The target, a DUF2017 domain-containing protein from Actinomyces: MKAFAAVDGGWESQLEAWEREALAGLLLQVTTVLRADDDHPAETSADRALRAEAALAREALLPDASEDPEIAVAISARSRDDLRGLKDSRSRDAVAELLAPSGTGGAVRVPAGAEGAWLGALNDARLLLARRLGIDSPEAAEAIHSLADSMPSGSADPQVRERHAAAILYTMLTWWQESLVSGLLGD

The starting design, a 63-residue minibinder: MRAERFEKAYEFFRKEFKEIYEKSKSREEFIKEVAKLHLAHLGSPIEAAEKVKKELIEIIEEQ

Co-folded model of the target and the binder:
């Protein structure tokens, strides 16, 4: 898994197929959450639980725009539709590139001018994982990175393994996003 | 992020996720299995993973 590097017309990152597909699967969850249908009756208790989790995750992705409740309601309804469309579109575009990379030698390509959309797509996936991991501060984010780099290997507890897998994905996204930011800042 | 932290975390990324990839019969199966691994805190991880797989199929068919 390679950091983003400057090329003619944008940025490229060399990833193996399993790396691209793992990251694509994570970005697909953003699309799944944004497209969750809250207006249809849930058919099962499992459907209700899944919709409740998706609604909480969607609140993290689509926060209110104002502290004034009356203005927040009006602005939030229109702004949430526009923001939902933006976040859905940029996540799907990033997934399409990860699944069928267009760069030199099969590199993942970020065209010049598309960097903001890519950073946003990666940040949306990180926000989704942050909600799941309970990341609400820089200290909590640091603890998650420490979890990802120091594993209680061979744990039989499924909940510990699941949290570790989420922490790994969060850490990989953070590193990969930072490599693009560092390139843009001329680092 | 420091290079040491990345390299340690990447060892676990490779060990866990590449092993699932090698056992998977398809891209769709791999993505579903990865989703099941880190979505299990949801009330129905199998159903959540199937929705991720459904979105994947739609994107592939649009290409």
């Amino acid at each position: 898994m390679k950091a983003f590097a400057a090329v003619d017309g944008g940025w490229e990152s060399q990833l193996e197929a399993w790396e691209r597909e793992a990251l694509a699967g994570l970005l697909l969850q953003v699309t799944t959450v944004l497209r969750a249908d809250d207006d249809h009756p849930a058919e099962t208790s499992a459907d209700r639980a899944l919709r409740a989790e998706a609604a909480l995750a969607r609140e993290a992705l689509l926060p209110d725009a104002s502290e004034d409740p009356e203005i927040a309601v009006a602005i939030s309804a229109r702004s949430r539709d526009d923001l939902r469309g933006l976040k859905d579109s940029r996540s799907r575009d990033a997934v399409a590139e990860l699944l069928a990379p267009s760069g030199t030698g099969g590199a993942v390509r970020v065209p010049a001018g598309a960097e903001g959309a890519w950073l946003g797509a990666l940040n949306d996936a990180r926000l989704l994982l942050a909600r799941r991991l309970g990341i609400d501060s820089p200290e909590a984010a640091e603890a998650i990175h420490s979890l990802a780099d120091s594993m209680p290997s061979g744990s039989a507890d499924p909940q510990v393994r699941e949290r570790h897998a989420a922490a790994i994905l969060y850490t990989m996204l953070t590193w990969w996003q930072e490599s693009l930011v560092s390139g843009l800042l001329g680092d | 992020m420091r290079a040491e932290r990345f390299e340690k975390a990447y060892e676990f990324f490779r060990k866990e996720f590449k092993e699932i990839y090698e056992k998977s019969k398809s891209r769709e199966e791999f993505i579903k299995e990865v989703a099941k691994l880190h979505l299990a805190h949801l009330g129905s991880p199998i159903e959540a993973a199937e929705k991720v797989k459904k979105e994947l199929i739609e994107i592939i068919e649009e290409q």

The site is mostly helical. Binder helix 1 lies against target W18, I168, M172 and W175, beside the acidic D149. Helix 2 reaches target A22, Q29 and A165, while helix 3 runs past target L28, R92 and L99. All complexes here are modelled, so structures and binding outcomes alike are predictions, not measurements. Every substitution is in the binder, and each variant is compared with the reference, the best design so far.

Binder F30 rests on target W18, E21 and A22, and binder L42 on target E53. What is the verdict on F30→Y/L42→F? Neutral, by prediction, so the starting design remains the reference. The tyrosine keeps the same neighbours and hydrogen-bonds to the backbone of target W18, while the phenylalanine adds target L50 and R132. Extra contacts need not make a better design.

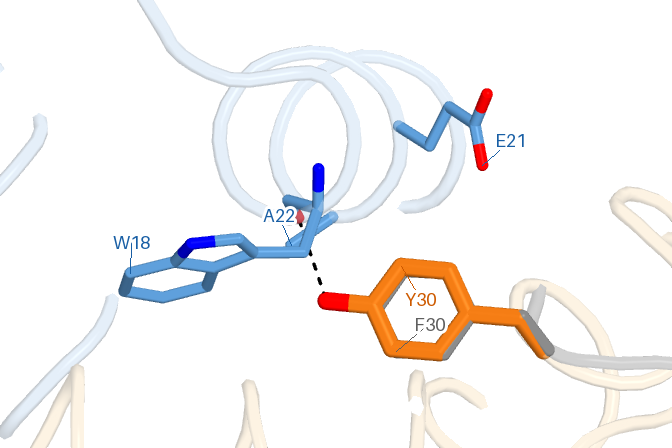
F30→Y beside target W18, E21 and A22, with the old side chain gray, the new one orange and target residues blue. Here and below, any dashes link polar atoms that lie close in one sampled model; the text goes by what most predictions agree on, which may be fewer bonds.

Binder A9 touches target A148 and D149. Binder R27 lies against target E21 and L99, hydrogen-bonding to the latter's backbone. Does A9→G/R27→K reduce predicted affinity? Yes, sharply, and the binder can no longer be placed reliably. Glycine may loosen helix 1, and lysine may not reproduce arginine's bonding, but their effects cannot be separated.

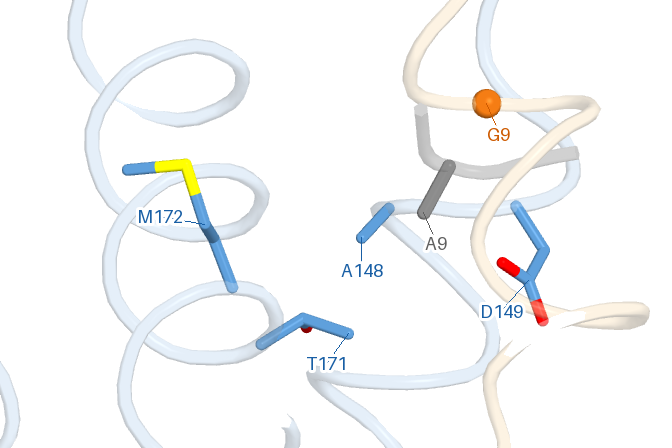
A9→G with target A148, D149, T171 and M172.

Binder K18 leans on target W18, and binder L37 on target R161 and A165. What is the impact of K18→S/L37→A on binding strength? It is predicted to decrease greatly, with no dependable binding arrangement. Both side chains become shorter, so lost packing at either position could be responsible.

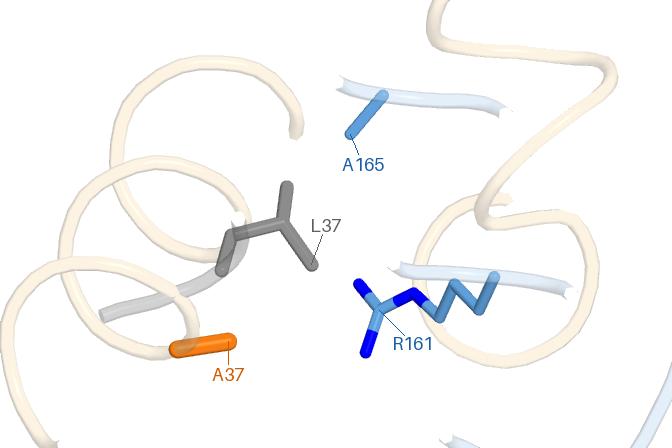
L37→A, overlaid on the reference pose, with target R161 and A165.

Binder L39, in helix 2, touches target Q29. Should L39→M be considered a downgrade? No, it is a predicted upgrade and becomes the reference. Methionine still meets target Q29, and binder A35 now joins it, although binder R5 and A9 lose some contacts. The flexible, unbranched chain may let helix 2 settle more comfortably.

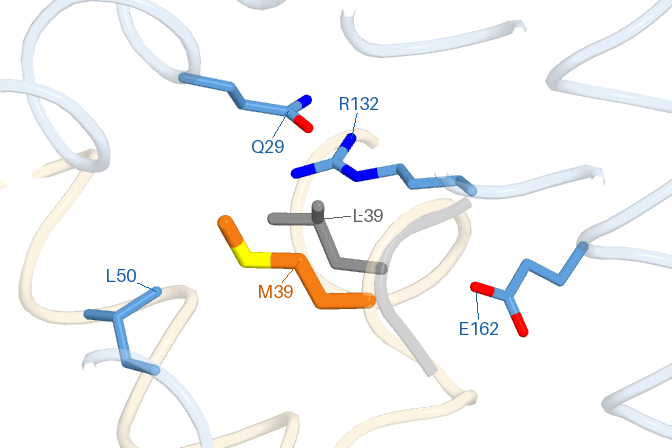
L39→M among target Q29, L50, R132 and E162.

Binder F12 sits against target S153, H164 and I168. Binder H38 hydrogen-bonds to target Q29 and touches A165 and L169. How does predicted affinity change with F12→R/H38→L? It rises, and both substitutions join M39 in the reference. Arginine keeps target I168 and hydrogen-bonds to H164 and the backbones of A148, D149 and M151. Leucine gives up the hydrogen bond but keeps the packing and adds target A166. Arginine plausibly suits the backbone carbonyls, and leucine the largely nonpolar patch, though neither can be credited alone.

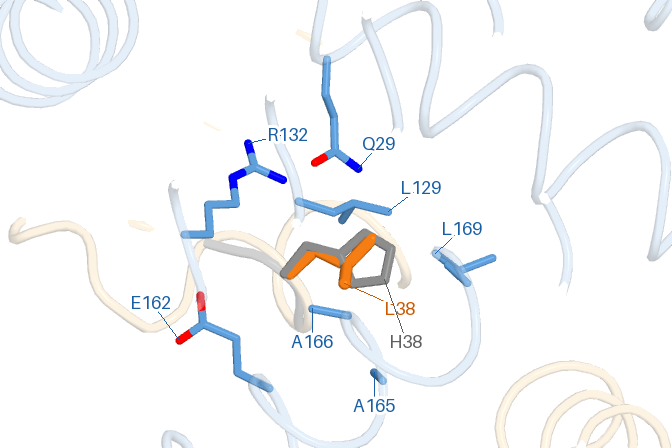
H38→L with target Q29, A165, A166, L169 and their neighbours.

In helix 3, binder V52 nestles against target L28, Q29 and T32. The verdict on V52→F? Strongly detrimental in the prediction. The ring meets the same residues, but binder A35, A48 and L56 lose their respective contacts with target Q29, L50 and L28. Its bulk probably pushes the neighbouring surfaces apart.

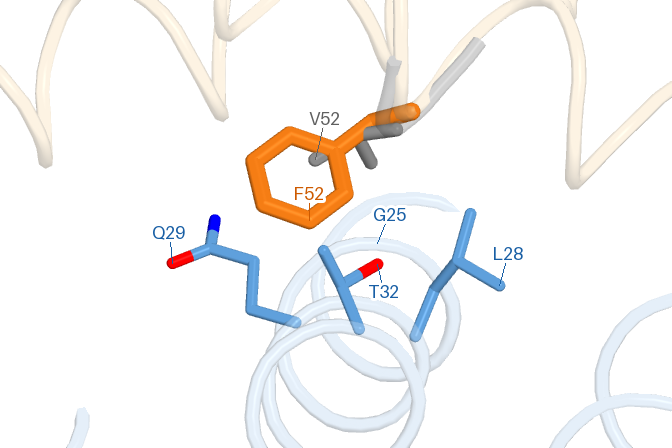
V52→F against target G25, L28, Q29 and T32.

Binder L56 contacts target L28 and L99, whereas binder E58 only grazes target R35 and R92. Does L56→N/E58→K reduce affinity? Yes, a large reduction is predicted. Asparagine keeps target L28 but loses L99, and lysine finds no lasting partner. A polar amide between leucines may be costly, as may a positive charge near arginines.

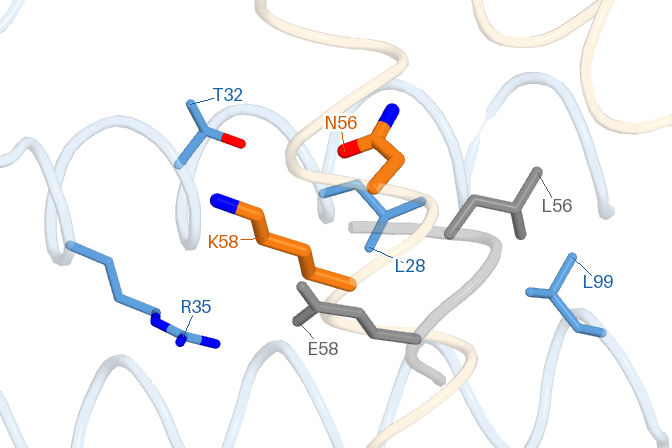
L56→N/E58→K with target L28, T32, R35 and L99.

Binder L37, in helix 2, lies against target R161 and A165. What does L37→F do to binding strength? Computed strength decreases steeply. Phenylalanine retains only target A165, and the adjacent binder L38 loses target A166. Together with the earlier alanine-containing variant, this suggests a space suited to leucine's size and shape.

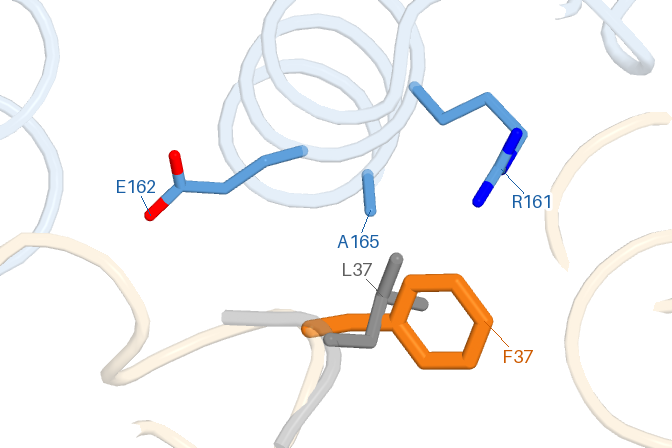
L37→F near target R161, E162 and A165.

Binder I60, near the end of helix 3, just brushes target L99. Is I60→L a downgrade? No, it is predicted to be essentially a lateral move, and the reference stays. Leucine makes the same marginal contact, so its different branching probably matters little.

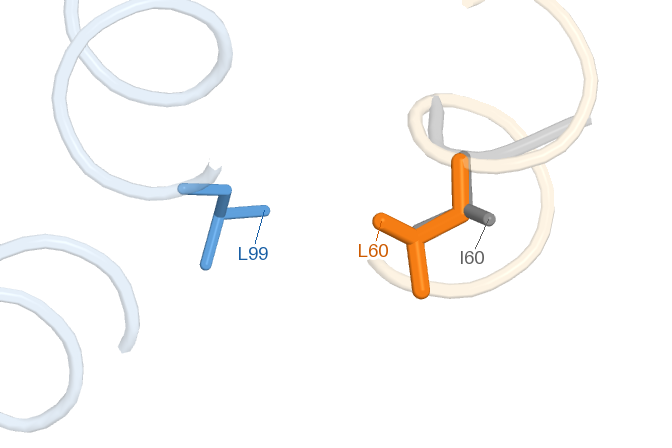
I60→L beside target L99.

Binder R27 engages target E21 and L99, while binder L38 covers target Q29, A165, A166 and L169. What happens to predicted affinity with R27→Y/L38→S? It falls a long way. Tyrosine keeps the packing but loses the hydrogen bond to the backbone of target L99. Serine gives up leucine's packing, leaving a backbone hydrogen bond to target R132. Uncovering the nonpolar patch is a likely cost, although either substitution could contribute.

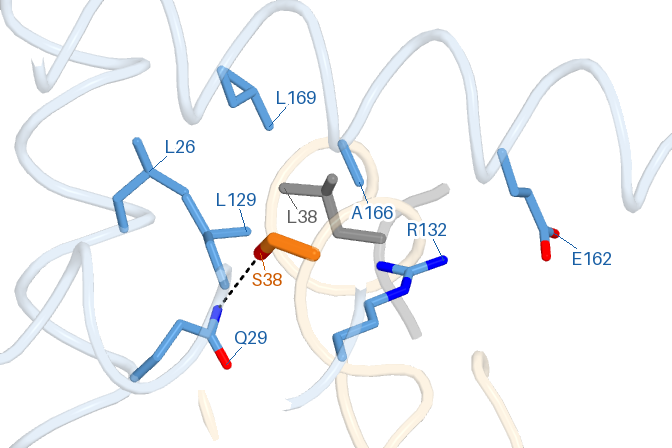
L38→S with target Q29, R132, A166, L169 and nearby residues.

Binder I60 has only its glancing contact with target L99. What is the verdict on I60→V? Neutral, as modelled, so isoleucine stays. Valine also skims target L99, supporting the idea that this position is peripheral.

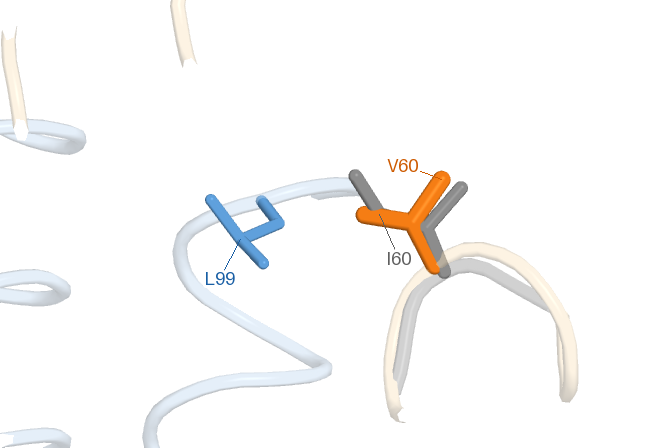
I60→V beside target L99.

Binder A40, in a loop, touches target E162, and binder E62 forms a salt bridge with target R92. Does A40→P/E62→R lower the expected affinity? Yes, by a wide margin. Proline keeps target E162 and adds P158, while the new arginine puts positive charge near target R35 and R92. Repulsion in place of a salt bridge is a plausible cause, but proline may also strain the loop.

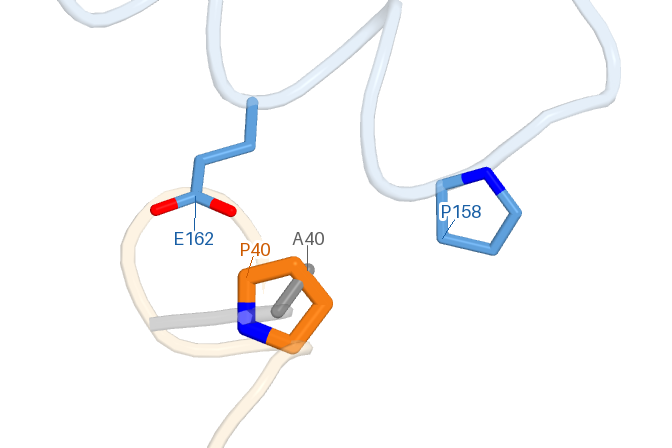
A40→P next to target P158 and E162.

From helix 1, binder F13 reaches target W18, E19, A22, I168, L169 and M172. What is the impact of F13→L on binding strength? Predicted strength decreases drastically, and no trustworthy placement emerges. Leucine is hydrophobic too, but probably cannot fill the space that the ring spans between target helices.

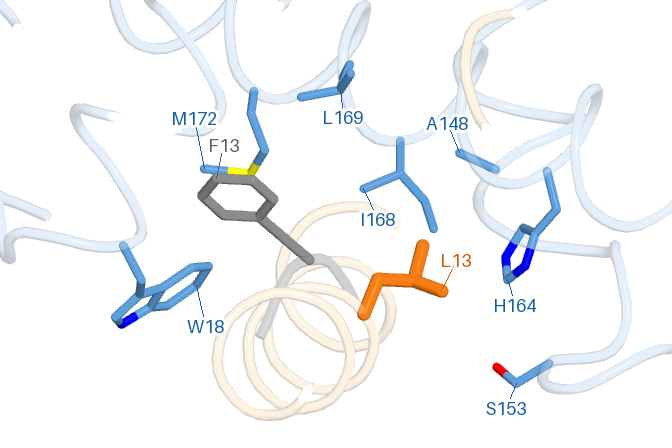
F13→L, overlaid on the reference pose, with target residues including W18, I168, L169 and M172.

Binder Y10 contacts target M1, E19 and M172, with a hydrogen bond to E19. Binder V52 sits on target L28, Q29 and T32. Should Y10→M/V52→T count as a downgrade? Yes, a large predicted one, and the binder shifts on the target. Methionine loses target E19 and picks up W175 and W176, while threonine holds no stable contact. The missing hydrogen bond, the added polarity at position 52, or both may unseat the binder.

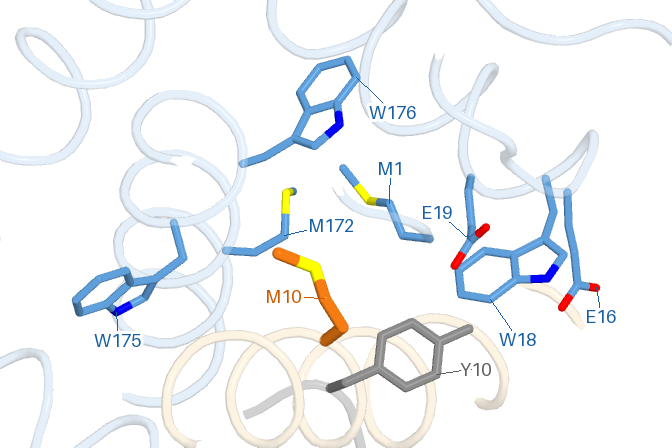
Y10→M with target residues including M1, E19, M172, W175 and W176.

The reference still has binder Y10 bonded to target E19 and resting on M1 and M172. How does predicted affinity respond to Y10→Q? It falls. Glutamine touches target M1 and M172 and hydrogen-bonds to the former's backbone, but loses E19. Methionine lost that partner too, suggesting that tyrosine's ring usefully positions its hydroxyl by the carboxylate.

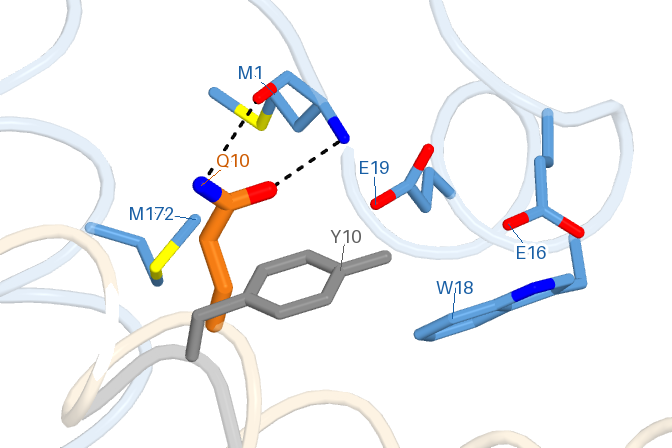
Y10→Q with target M1, E16, W18, E19 and M172.

In helix 3, binder E55 forms salt bridges with target R35 and R92. The verdict on E55→Q? Neutral by prediction, leaving the reference unchanged. Glutamine lies against target T31 and T32 and hydrogen-bonds to T32 and R92, which may offset the lost charge pairing.

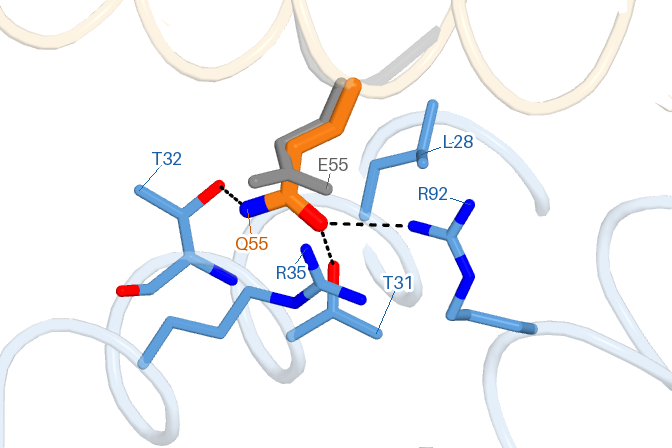
E55→Q among target L28, T31, T32, R35 and R92.

The best design overall carries F12→R/H38→L/L39→M and is predicted to bind far better than the start: MRAERFEKAYERFRKEFKEIYEKSKSREEFIKEVAKLLMAHLGSPIEAAEKVKKELIEIIEEQ

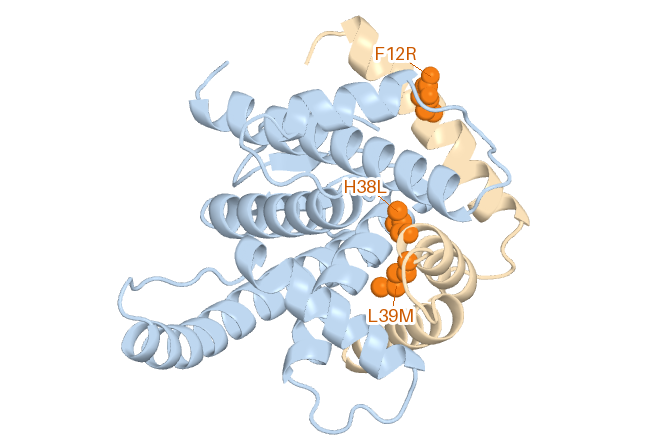
The whole final complex, with the target pale blue, the binder pale orange and side chains that differ from the start as orange spheres.

Against this target, the predictions favor closely fitted hydrophobic side chains bordered by well-placed polar ones. On binder helix 1, they favor F13 between target W18 and M172, and Y10 reaching target E19. On helix 2, they favor leucine at 37 and methionine at 39. Binder R12 and L38 are favored as a pair, one bonding to the backbone around target D149 and the other covering the patch around target A166. On helix 3, they favor a compact valine at 52. Binder L56 and an acidic residue at 62 also appear worth keeping, as do A9 and R27 in the other helices, though that evidence comes only from paired substitutions.

Binder position 55 accepts glutamine, position 60 accepts leucine or valine, and F30→Y/L42→F is tolerated. The predictions argue against phenylalanine's bulk at 37 or 52 and against removing the rings at 10 or 13. More tentatively, they discourage small polar side chains on the nonpolar patches and positive charge near target R35 and R92.